# Minibinder design against a DUF4326 domain-containing protein

The target is a DUF4326 domain-containing protein from Sphingomonadaceae.

Target sequence: MILRTPRRHQRSRKRGATTPEGIIYCGRPTIRGNPFRADRFGHARSVRLYRRWLSRALTIGDLERLGFNQSEINGLVQWRNRLDRELPTLRGRDLQCWCPLSSRWCHVDALLEAANP

Starting binder: GDDGDDDDDDEKFSKKELREILNEMEEIYESIDDIEEAKFFVDHTIDWMMDARIYGSEEDKKKLKRMYREADTFETKKEFFKFMKSIIEKQIS

Backbone model:
């Protein structure tokens, strides 16, 4: 049996739209959301920061240079630890965000990779 | 960012989705045991509620902003989180 490759879905902005059955919403305020706001960093940079954060490649110094204070850095560390504990539950599941499917940059692509090593 | 600024007044989240989000928030909330994590989660949640316009009446909005400013200890942040949950529950009922 060949398992289907999990995919990213774009959440509809239409009136009354809901998350389809079997798809996990990955936007705010859930732990699966991107803490690196696009309105602060730009869309592409927000996603690149998210990928580095998921891979634990952002140092405390990196976060300080990005303008995060110590309280915020501690929060980001705890968020990453919580997300790490939830990643197994995302294995094999289709994930949803607001980004257009045509976008080259979406944090959910990073989540899919992290959840399905 | 989360893009919730279309020109439409329509609800961004269904009642079912808000219930699922609230259940997840409650689980996280119960496990928070230090003030720094509490601050981060409270800040993240209130920012989302304001952006998504999940605050009910103008009186609730004013109280949310006041309690947010005043919640400066672990205990008051926990109390404020309970109030935020109650506001979200109003949108579900």
């Amino acid at each position: 049996m060949i398992l289907r490759t999990p995919r990213r879905h774009q959440r509809s902005r239409k009136r009354g739209a809901t998350t389809p059955e079997g798809i996990i919403y990955c936007g705010r305020p859930t732990i699966r959301g991107n803490p690196f706001r696009a309105d602060r960093f730009g869309h592409a940079r927000s996603v690149r920061l998210y990928r580095r954060w998921l891979s634990r490649a952002l140092t405390i110094g990196d976060l300080e240079r990005l303008g995060f204070n110590q309280s915020e850095i501690n929060g980001l560390v705890q968020w990453r630890n919580r997300l790490d504990r939830e990643l197994p539950t995302l294995r094999g599941r289709d994930l949803q965000c607001w980004c257009p499917l045509s976008s080259r940059w979406c944090h959910v692509d990073a989540l899919l990779e992290a959840a399905n090593p | 960012g989360d893009d919730g600024d279309d020109d439409d007044d329509d609800e961004k989240f269904s009642k079912k989705e808000l219930r699922e989000i609230l259940n997840e928030m409650e689980e996280i909330y119960e496990s928070i045991d230090d003030i720094e994590e509490a601050k981060f989660f409270v800040d993240h949640t209130i920012d989302w509620m304001m952006d998504a316009r999940i605050y009910g009446s103008e009186e609730d909005k004013k109280k949310l902003k006041r309690m947010y400013r005043e919640a400066d200890t672990f205990e008051t942040k926990k109390e404020f989180f309970k109030f935020m949950k109650s506001i979200i529950e109003k949108q579900i009922s």

All structures and binding outcomes described here came from computation, not from measurement.

## The N-terminal loop and helix 2

Trial 1 made two changes to the binder, Lys12Arg and Glu37Asp. Lys12, in the N-terminal loop, hydrogen bonded through its backbone to the target's Arg11. Glu37, in helix 2, lay against target Gln78 and formed a salt bridge with Arg82. The variant was predicted to bind more weakly, so the starting design remained the baseline.

Both new residues kept those contacts, but Arg12 brought its positive charge close to target Arg15, and binder Ile28 lost touch with target Arg82. Charge repulsion or the shorter reach of aspartate could have been responsible, and the pair could not be separated.

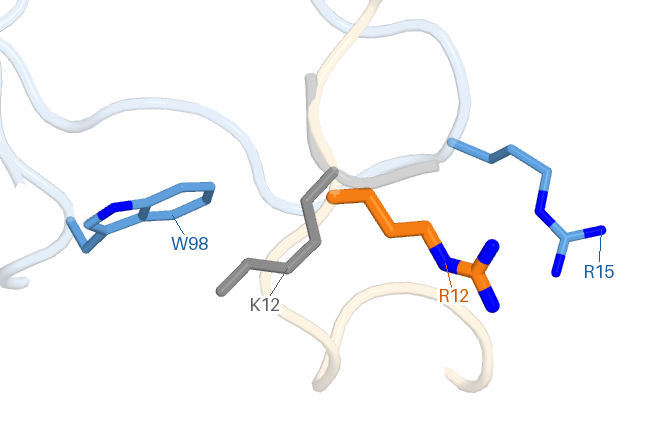
Lys12Arg near target Arg15 and Trp98, with the old side chain in gray, the new one in orange and target residues in blue. Throughout, dashed lines are the polar contacts of just the one model drawn; the description keeps to bonds found in a majority of the models.

Trial 2 tried Lys12His alone, again replacing the lysine whose backbone bonded to target Arg11. This change was predicted to stabilize the complex, and it entered the baseline.

His12 kept the backbone bond and also packed against target Arg15. Histidine is mostly uncharged at neutral pH, and its flat ring can lie against an arginine, so it probably suited this positive patch better than lysine or arginine did.

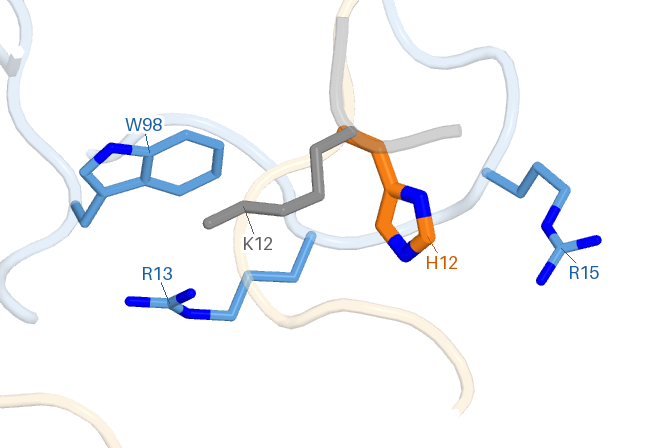
Lys12His with target Arg13, Arg15 and Trp98.

Trial 3 paired Glu36Ile with His44Arg, both in helix 2. Glu36 hydrogen bonded to target Ser71 and rested against Ser71 and Asn74, while His44 touched target Arg28, Pro29 and Trp79. Weaker binding was predicted, and neither change was kept.

Ile36 still touched Ser71 but had no polar group to bond with it. Arg44 reached the backbone of target Thr30 and stayed on Trp79, giving up Arg28 and Pro29, and binder Phe40 came away from target Leu76. The lost bond at 36 and the extra positive charge facing an arginine-rich surface were both plausible costs.

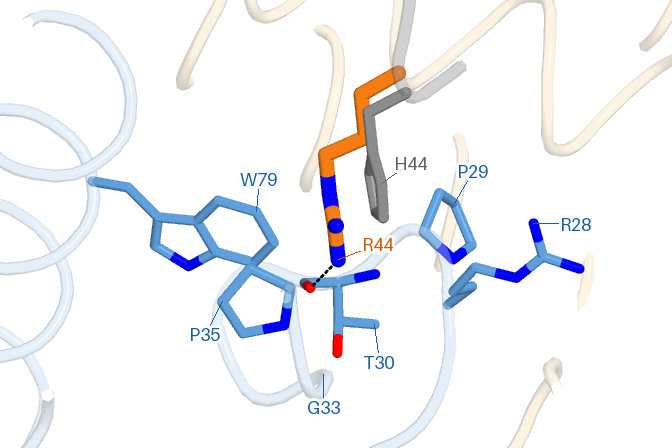
His44Arg with target Arg28, Pro29, Thr30, Gly33, Pro35 and Trp79.

## Around the target's Arg28 and Pro29

Trial 4 tested Trp48Phe in helix 2, where the binder's tryptophan lay across target Arg28 and Pro29. The change was predicted to destabilize the complex and was discarded.

Phe48 touched the same residues, although binder Phe41 lost its contact with target Arg82. Arginine and proline both pack well on aromatic faces, and the smaller ring probably covered them less fully than the indole had.

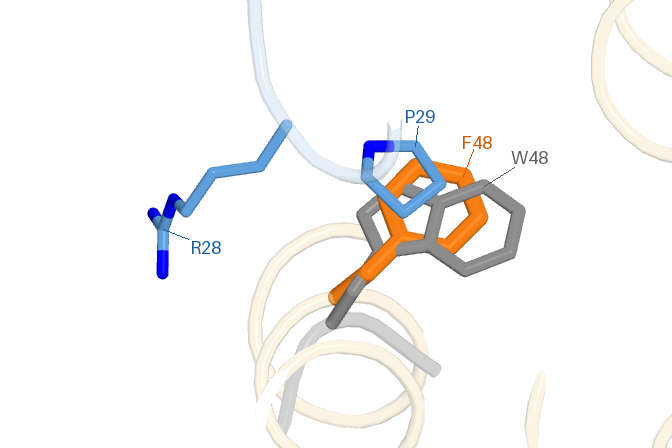
Trp48Phe beside target Arg28 and Pro29.

Trial 5 combined Glu11Ser, Glu24Asn and Asp51Met. The loop residue Glu11 formed a salt bridge with target Arg28 and touched Trp98. Glu24, in helix 1, paired with target Arg32, touched Thr30 and bonded to the backbone of Ile31, though it also sat near the like-charged Glu86. Asp51, in helix 2, lay against target Arg28 and formed salt bridges with it and Arg37. This variant was predicted to bind far more weakly, leaving the baseline unchanged.

It could not be placed on the target with any confidence, so there were no new contacts to interpret. Every change removed an acid that had been paired with arginine. The combined loss of charge complementarity was the likely cause, but no single position could be blamed.

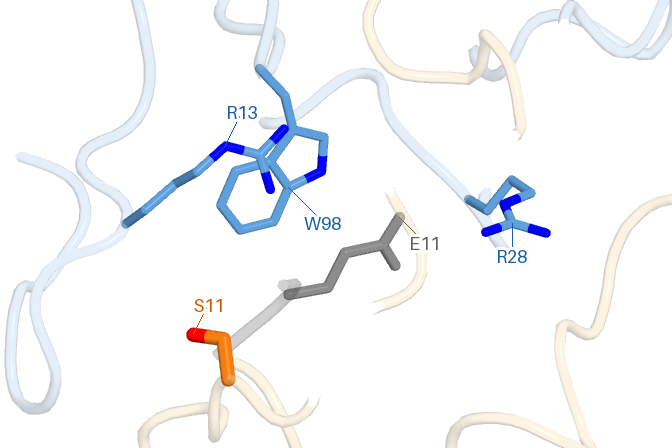
Glu11Ser, overlaid on the baseline's pose, with target Arg13, Arg28 and Trp98.

Trial 6 changed only one of those acids, with Glu11Tyr replacing the loop glutamate that contacted target Arg28 and Trp98. The prediction was for weaker binding, and Glu11 stayed.

Tyr11 still packed against Trp98 but could not form the salt bridge. In this version of the binder, the ring apparently offered too little to make up for the lost charge pair.

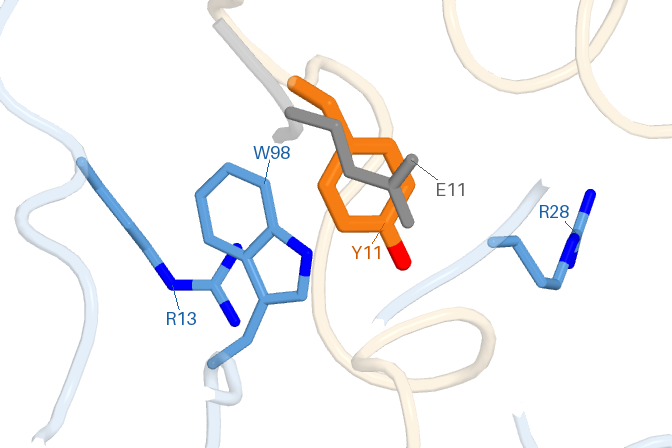
Glu11Tyr with target Arg13, Arg28 and Trp98.

Trial 7 returned to the binder tryptophan covering target Arg28 and Pro29, this time with Trp48Tyr. It was predicted to destabilize the complex severely and was not carried forward.

Tyr48 reached both residues, but contacts fell away elsewhere: binder His12 left target Arg15, and binder Phe41 left target Ile31 and Arg82. Together with the phenylalanine result, this suggested that the larger indole helped seat the whole binder. The local contacts did not explain why tyrosine cost so much more.

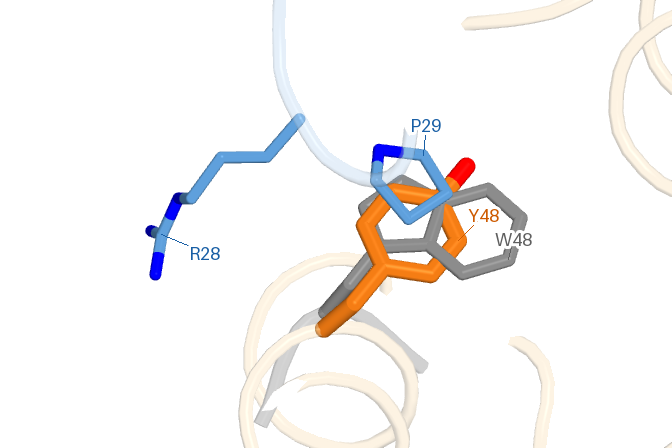
Trp48Tyr beside target Arg28 and Pro29.

## The polar positions of helix 2

Trial 8 introduced Glu36Asp and His44Asn. In the baseline, Glu36 bonded to target Ser71 and also touched Asn74, and His44 rested on target Arg28, Pro29 and Trp79. The pair was predicted to bind more tightly, and both changes joined His12 in the baseline.

Asp36 hydrogen bonded to both Ser71 and Asn74 while staying packed against them. Asn44 traded the histidine's packing for a hydrogen bond to the backbone of Pro29, and binder Phe40 gained a contact with target Pro35. Short polar side chains seemed to fit here better than the isoleucine and arginine of trial 3, perhaps because they placed their bonding groups with little flexibility to lose. Neither change was tested alone, so the credit belonged to the pair.

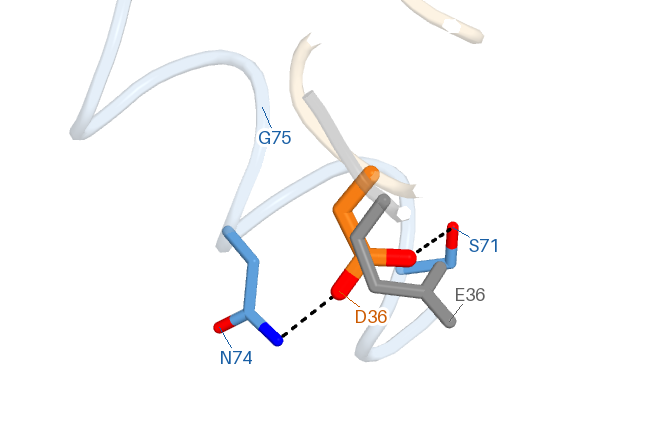
Glu36Asp with target Ser71, Asn74 and Gly75.

## The loop and the aromatic contacts

Trial 9 made the changes Asp9Phe, Phe13Ile and Phe41Asp. In the binder's loop, the backbone of Asp9 bonded to target Arg13, and Phe13 nestled against target Arg11, Tyr25 and Trp98. Phe41, in helix 2, packed against target Trp79. Much weaker binding was predicted, and all three changes were dropped.

No reliable bound arrangement emerged for this variant. Isoleucine lacks the flat face that Phe13 presented, and aspartate put a charge where Phe41 had made a hydrophobic contact. Either could have undermined the interface, and an effect of the new ring at position 9 could not be excluded.

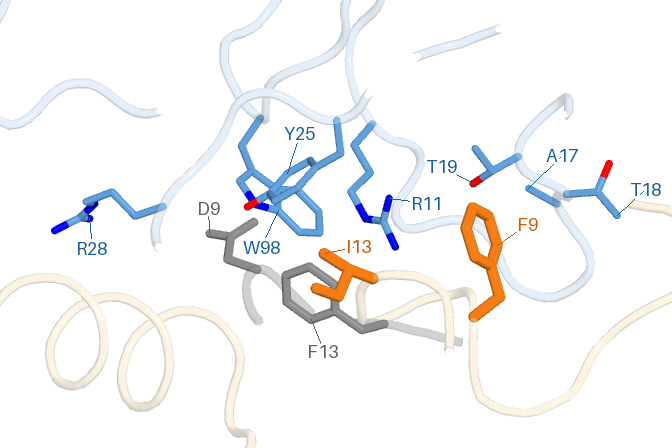
Phe13Ile and Asp9Phe with target Arg11, Ala17, Thr18, Thr19, Tyr25, Arg28 and Trp98.

Trial 10 tested Asp10Leu, at a loop position that only grazed target Arg13. Predicted binding was essentially unchanged, so the baseline kept its aspartate.

Leu10 made equally little contact, and a salt bridge between binder Lys16 and target Glu21 disappeared without evident cost. The side chain at 10 probably sat too far from the target for its chemistry to matter much.

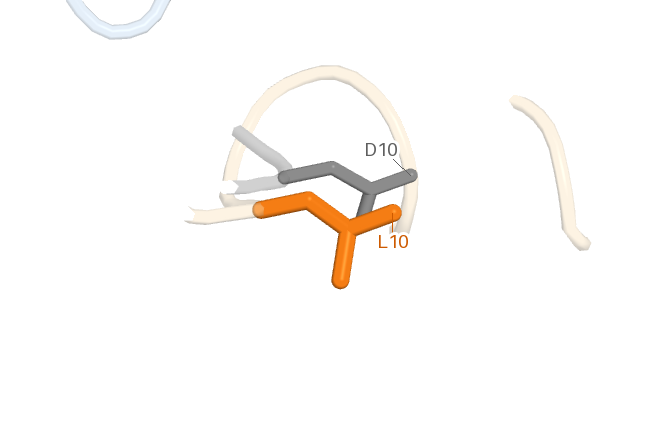
Asp10Leu in the binder's loop, with no target residue near enough to be drawn.

Trial 11 tried His12Tyr, replacing the histidine that lay on target Arg15 and bonded through its backbone to Arg11. The variant was predicted to bind about as tightly as the baseline, and His12 was retained.

Tyr12 preserved both interactions and also touched target Gly16. Elsewhere, binder Asp47 gained a contact with target Arg37, and the salt bridge from binder Lys16 to target Glu21 was lost. The result fitted the idea that position 12 preferred a ring without positive charge, with no benefit from a larger one.

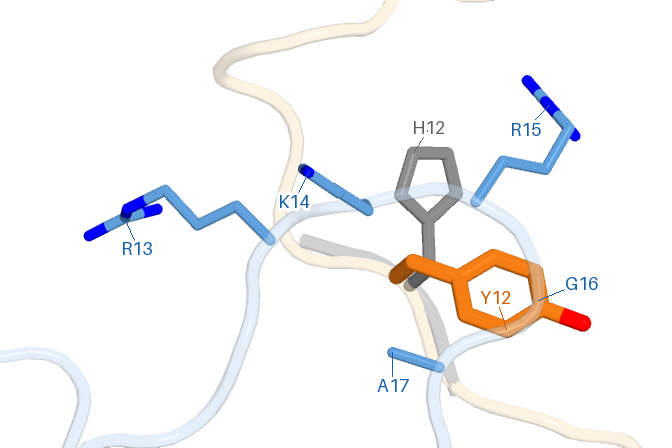
His12Tyr with target Arg13, Lys14, Arg15, Gly16 and Ala17.

Trial 12 combined Gly4Glu, Asp9Gly and Phe40Val. Gly4 had no lasting contact with the target, and Asp9 made its backbone bond to target Arg13. Phe40, in helix 2, spread over target Pro35, Gly75, Leu76 and Trp79. Together the changes were predicted to stabilize the complex, and all three went into the baseline.

Neither Glu4 nor Gly9 held a steady contact, and Val40 touched only Gly75 and Trp79, so the contacts did not account for the gain. A smaller side chain might have let helix 2 settle more comfortably against the target's helix, but the loop changes could also have contributed.

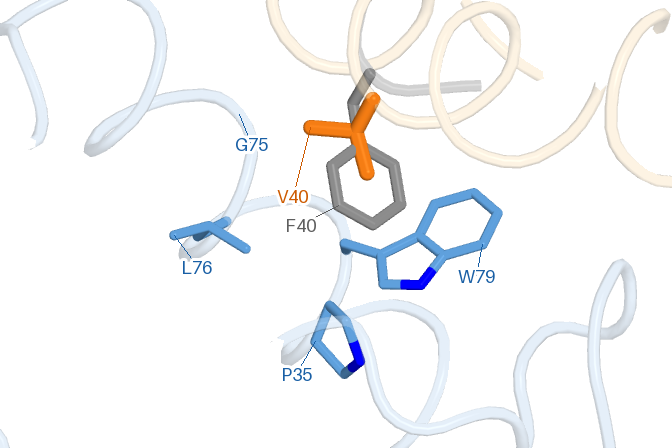
Phe40Val with target Pro35, Gly75, Leu76 and Trp79.

## Helix 1 and the edges of the interface

Trial 13 brought together Asp2Leu, Glu20Lys and Ile28Leu. The binder's Asp2, in the loop, and Glu20, in helix 1, made no consistent contact with the target. Ile28, also in helix 1, packed against target Trp79 and Arg82. No real change in binding was predicted, and the baseline stood.

Leu2 and Lys20 stayed clear of the target, and Leu28 took over the isoleucine's contacts. Binder Ser31 gained a backbone bond to target Arg82 and binder Lys39 paired with target Glu72, while binder Ile21 lost target Tyr25. Acids without a partner appeared to be replaceable.

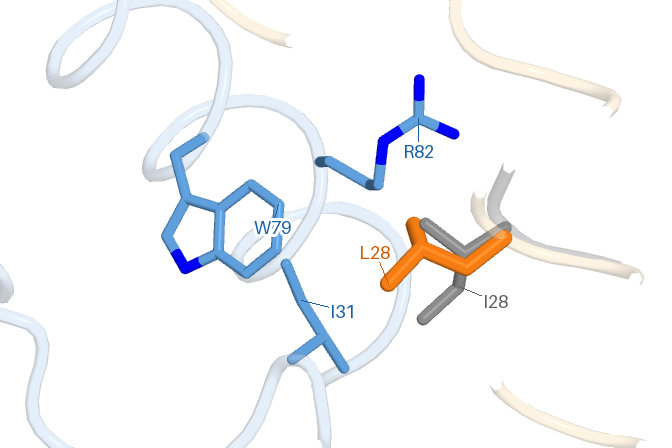
Ile28Leu with target Ile31, Trp79 and Arg82.

Trial 14 applied Glu11Tyr to the newer baseline, along with Ala71Ser. Glu11 still paired with target Arg28 and touched Trp98, whereas the binder's Ala71 sat in a loop with no steady target contact. The pair was predicted neither to stabilize nor to destabilize the complex, and was not adopted.

Tyr11 again gave up the salt bridge, but this time it packed against target Arg13 as well as Trp98. Binder Ser71 remained out of contact, and binder Asp51 stopped packing on target Arg28. The added Arg13 contact might have offset the penalty seen in trial 6, although the background and the second change also differed.

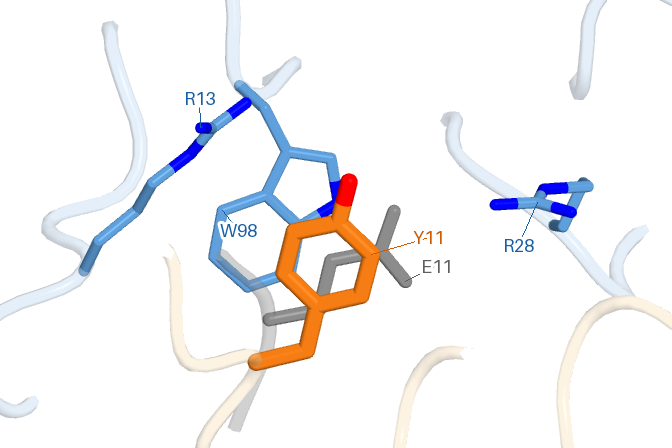
Glu11Tyr in the newer baseline, with target Arg13, Arg28 and Trp98.

Trial 15 paired Ile28Leu with Thr45Ala. Binder Ile28 lay against target Trp79 and Arg82, and Thr45, in helix 2, had no regular partner on the target. Binding was predicted to stay about level, so neither change was kept.

Leu28 again matched the isoleucine's contacts, and Ala45 only brushed target Pro29. The backbone bond from binder Ser31 to target Arg82 reappeared, while binder Asp51 lost its packing on target Arg28. Either branched hydrophobic residue seemed adequate at position 28.

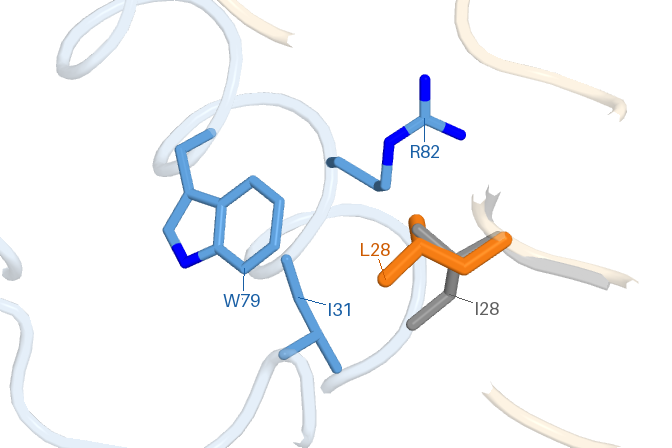
Ile28Leu, shown without Thr45Ala, near target Ile31, Trp79 and Arg82.

Trial 16 tested Asp10Tyr and Asp36Asn. In this baseline the backbone of Asp10 bonded to target Arg13, and Asp36 both touched and hydrogen bonded to target Ser71 and Asn74. Predicted binding was again much the same, and the baseline was left alone.

Tyr10 made only glancing contact with Arg13. Asn36 kept its packing and the Ser71 bond, but neither it nor binder Asp34 bonded to Asn74. This suggested that a short polar side chain at 36 mattered more than its charge or the Asn74 bonds.

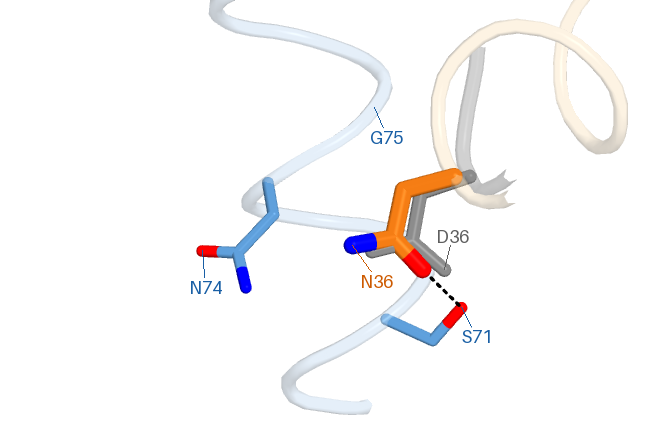
Asp36Asn with target Ser71, Asn74 and Gly75.

## The whole interface

The best design was the baseline set in trial 12, carrying Gly4Glu, Asp9Gly, Lys12His, Glu36Asp, Phe40Val and His44Asn. It was predicted to bind far more tightly than the starting design, with a confidently modelled interface.

Final binder: GDDEDDDDGDEHFSKKELREILNEMEEIYESIDDIDEAKVFVDNTIDWMMDARIYGSEEDKKKLKRMYREADTFETKKEFFKFMKSIIEKQIS

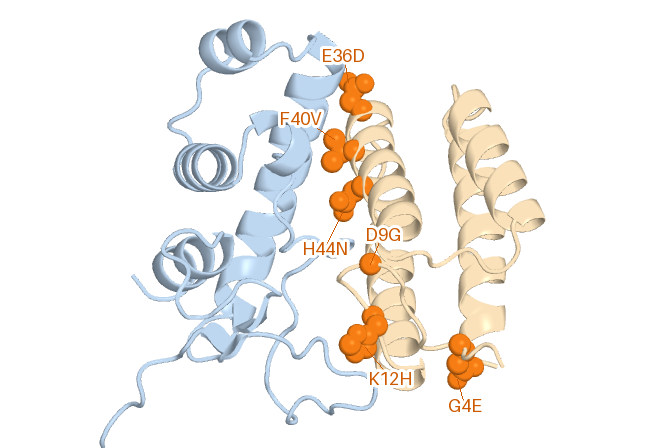
The final complex, with the target in pale blue, the binder in pale orange and side chains that differ from the start as orange spheres.

The predictions favored a binder that met this target's arginines with acids. Binder Glu11 and Asp51 paired with target Arg28, Glu17 with Arg11, Glu24 with Arg32, Glu37 with Arg82, and Asp47 with Arg37. These bridges were mostly not tested individually, and the need for Glu11 depended on context.

Among the packing contacts, the clearest preference was for tryptophan at binder position 48, over target Arg28 and Pro29. Binder Phe13 against target Tyr25 and Trp98, and Phe41 against Trp79, also looked worth keeping, though they were only changed together. Position 12 did best with histidine or tyrosine beside target Arg15, and position 28 accepted isoleucine or leucine. As parts of combined changes, the predictions favored short polar residues at 36 and 44 and valine at 40.

The changes to avoid, by the same predictions, were shrinking the ring at 48, removing several paired acids at once, replacing Phe13 and Phe41 together with non-aromatic residues, and probably placing positive charge at 12 or 44.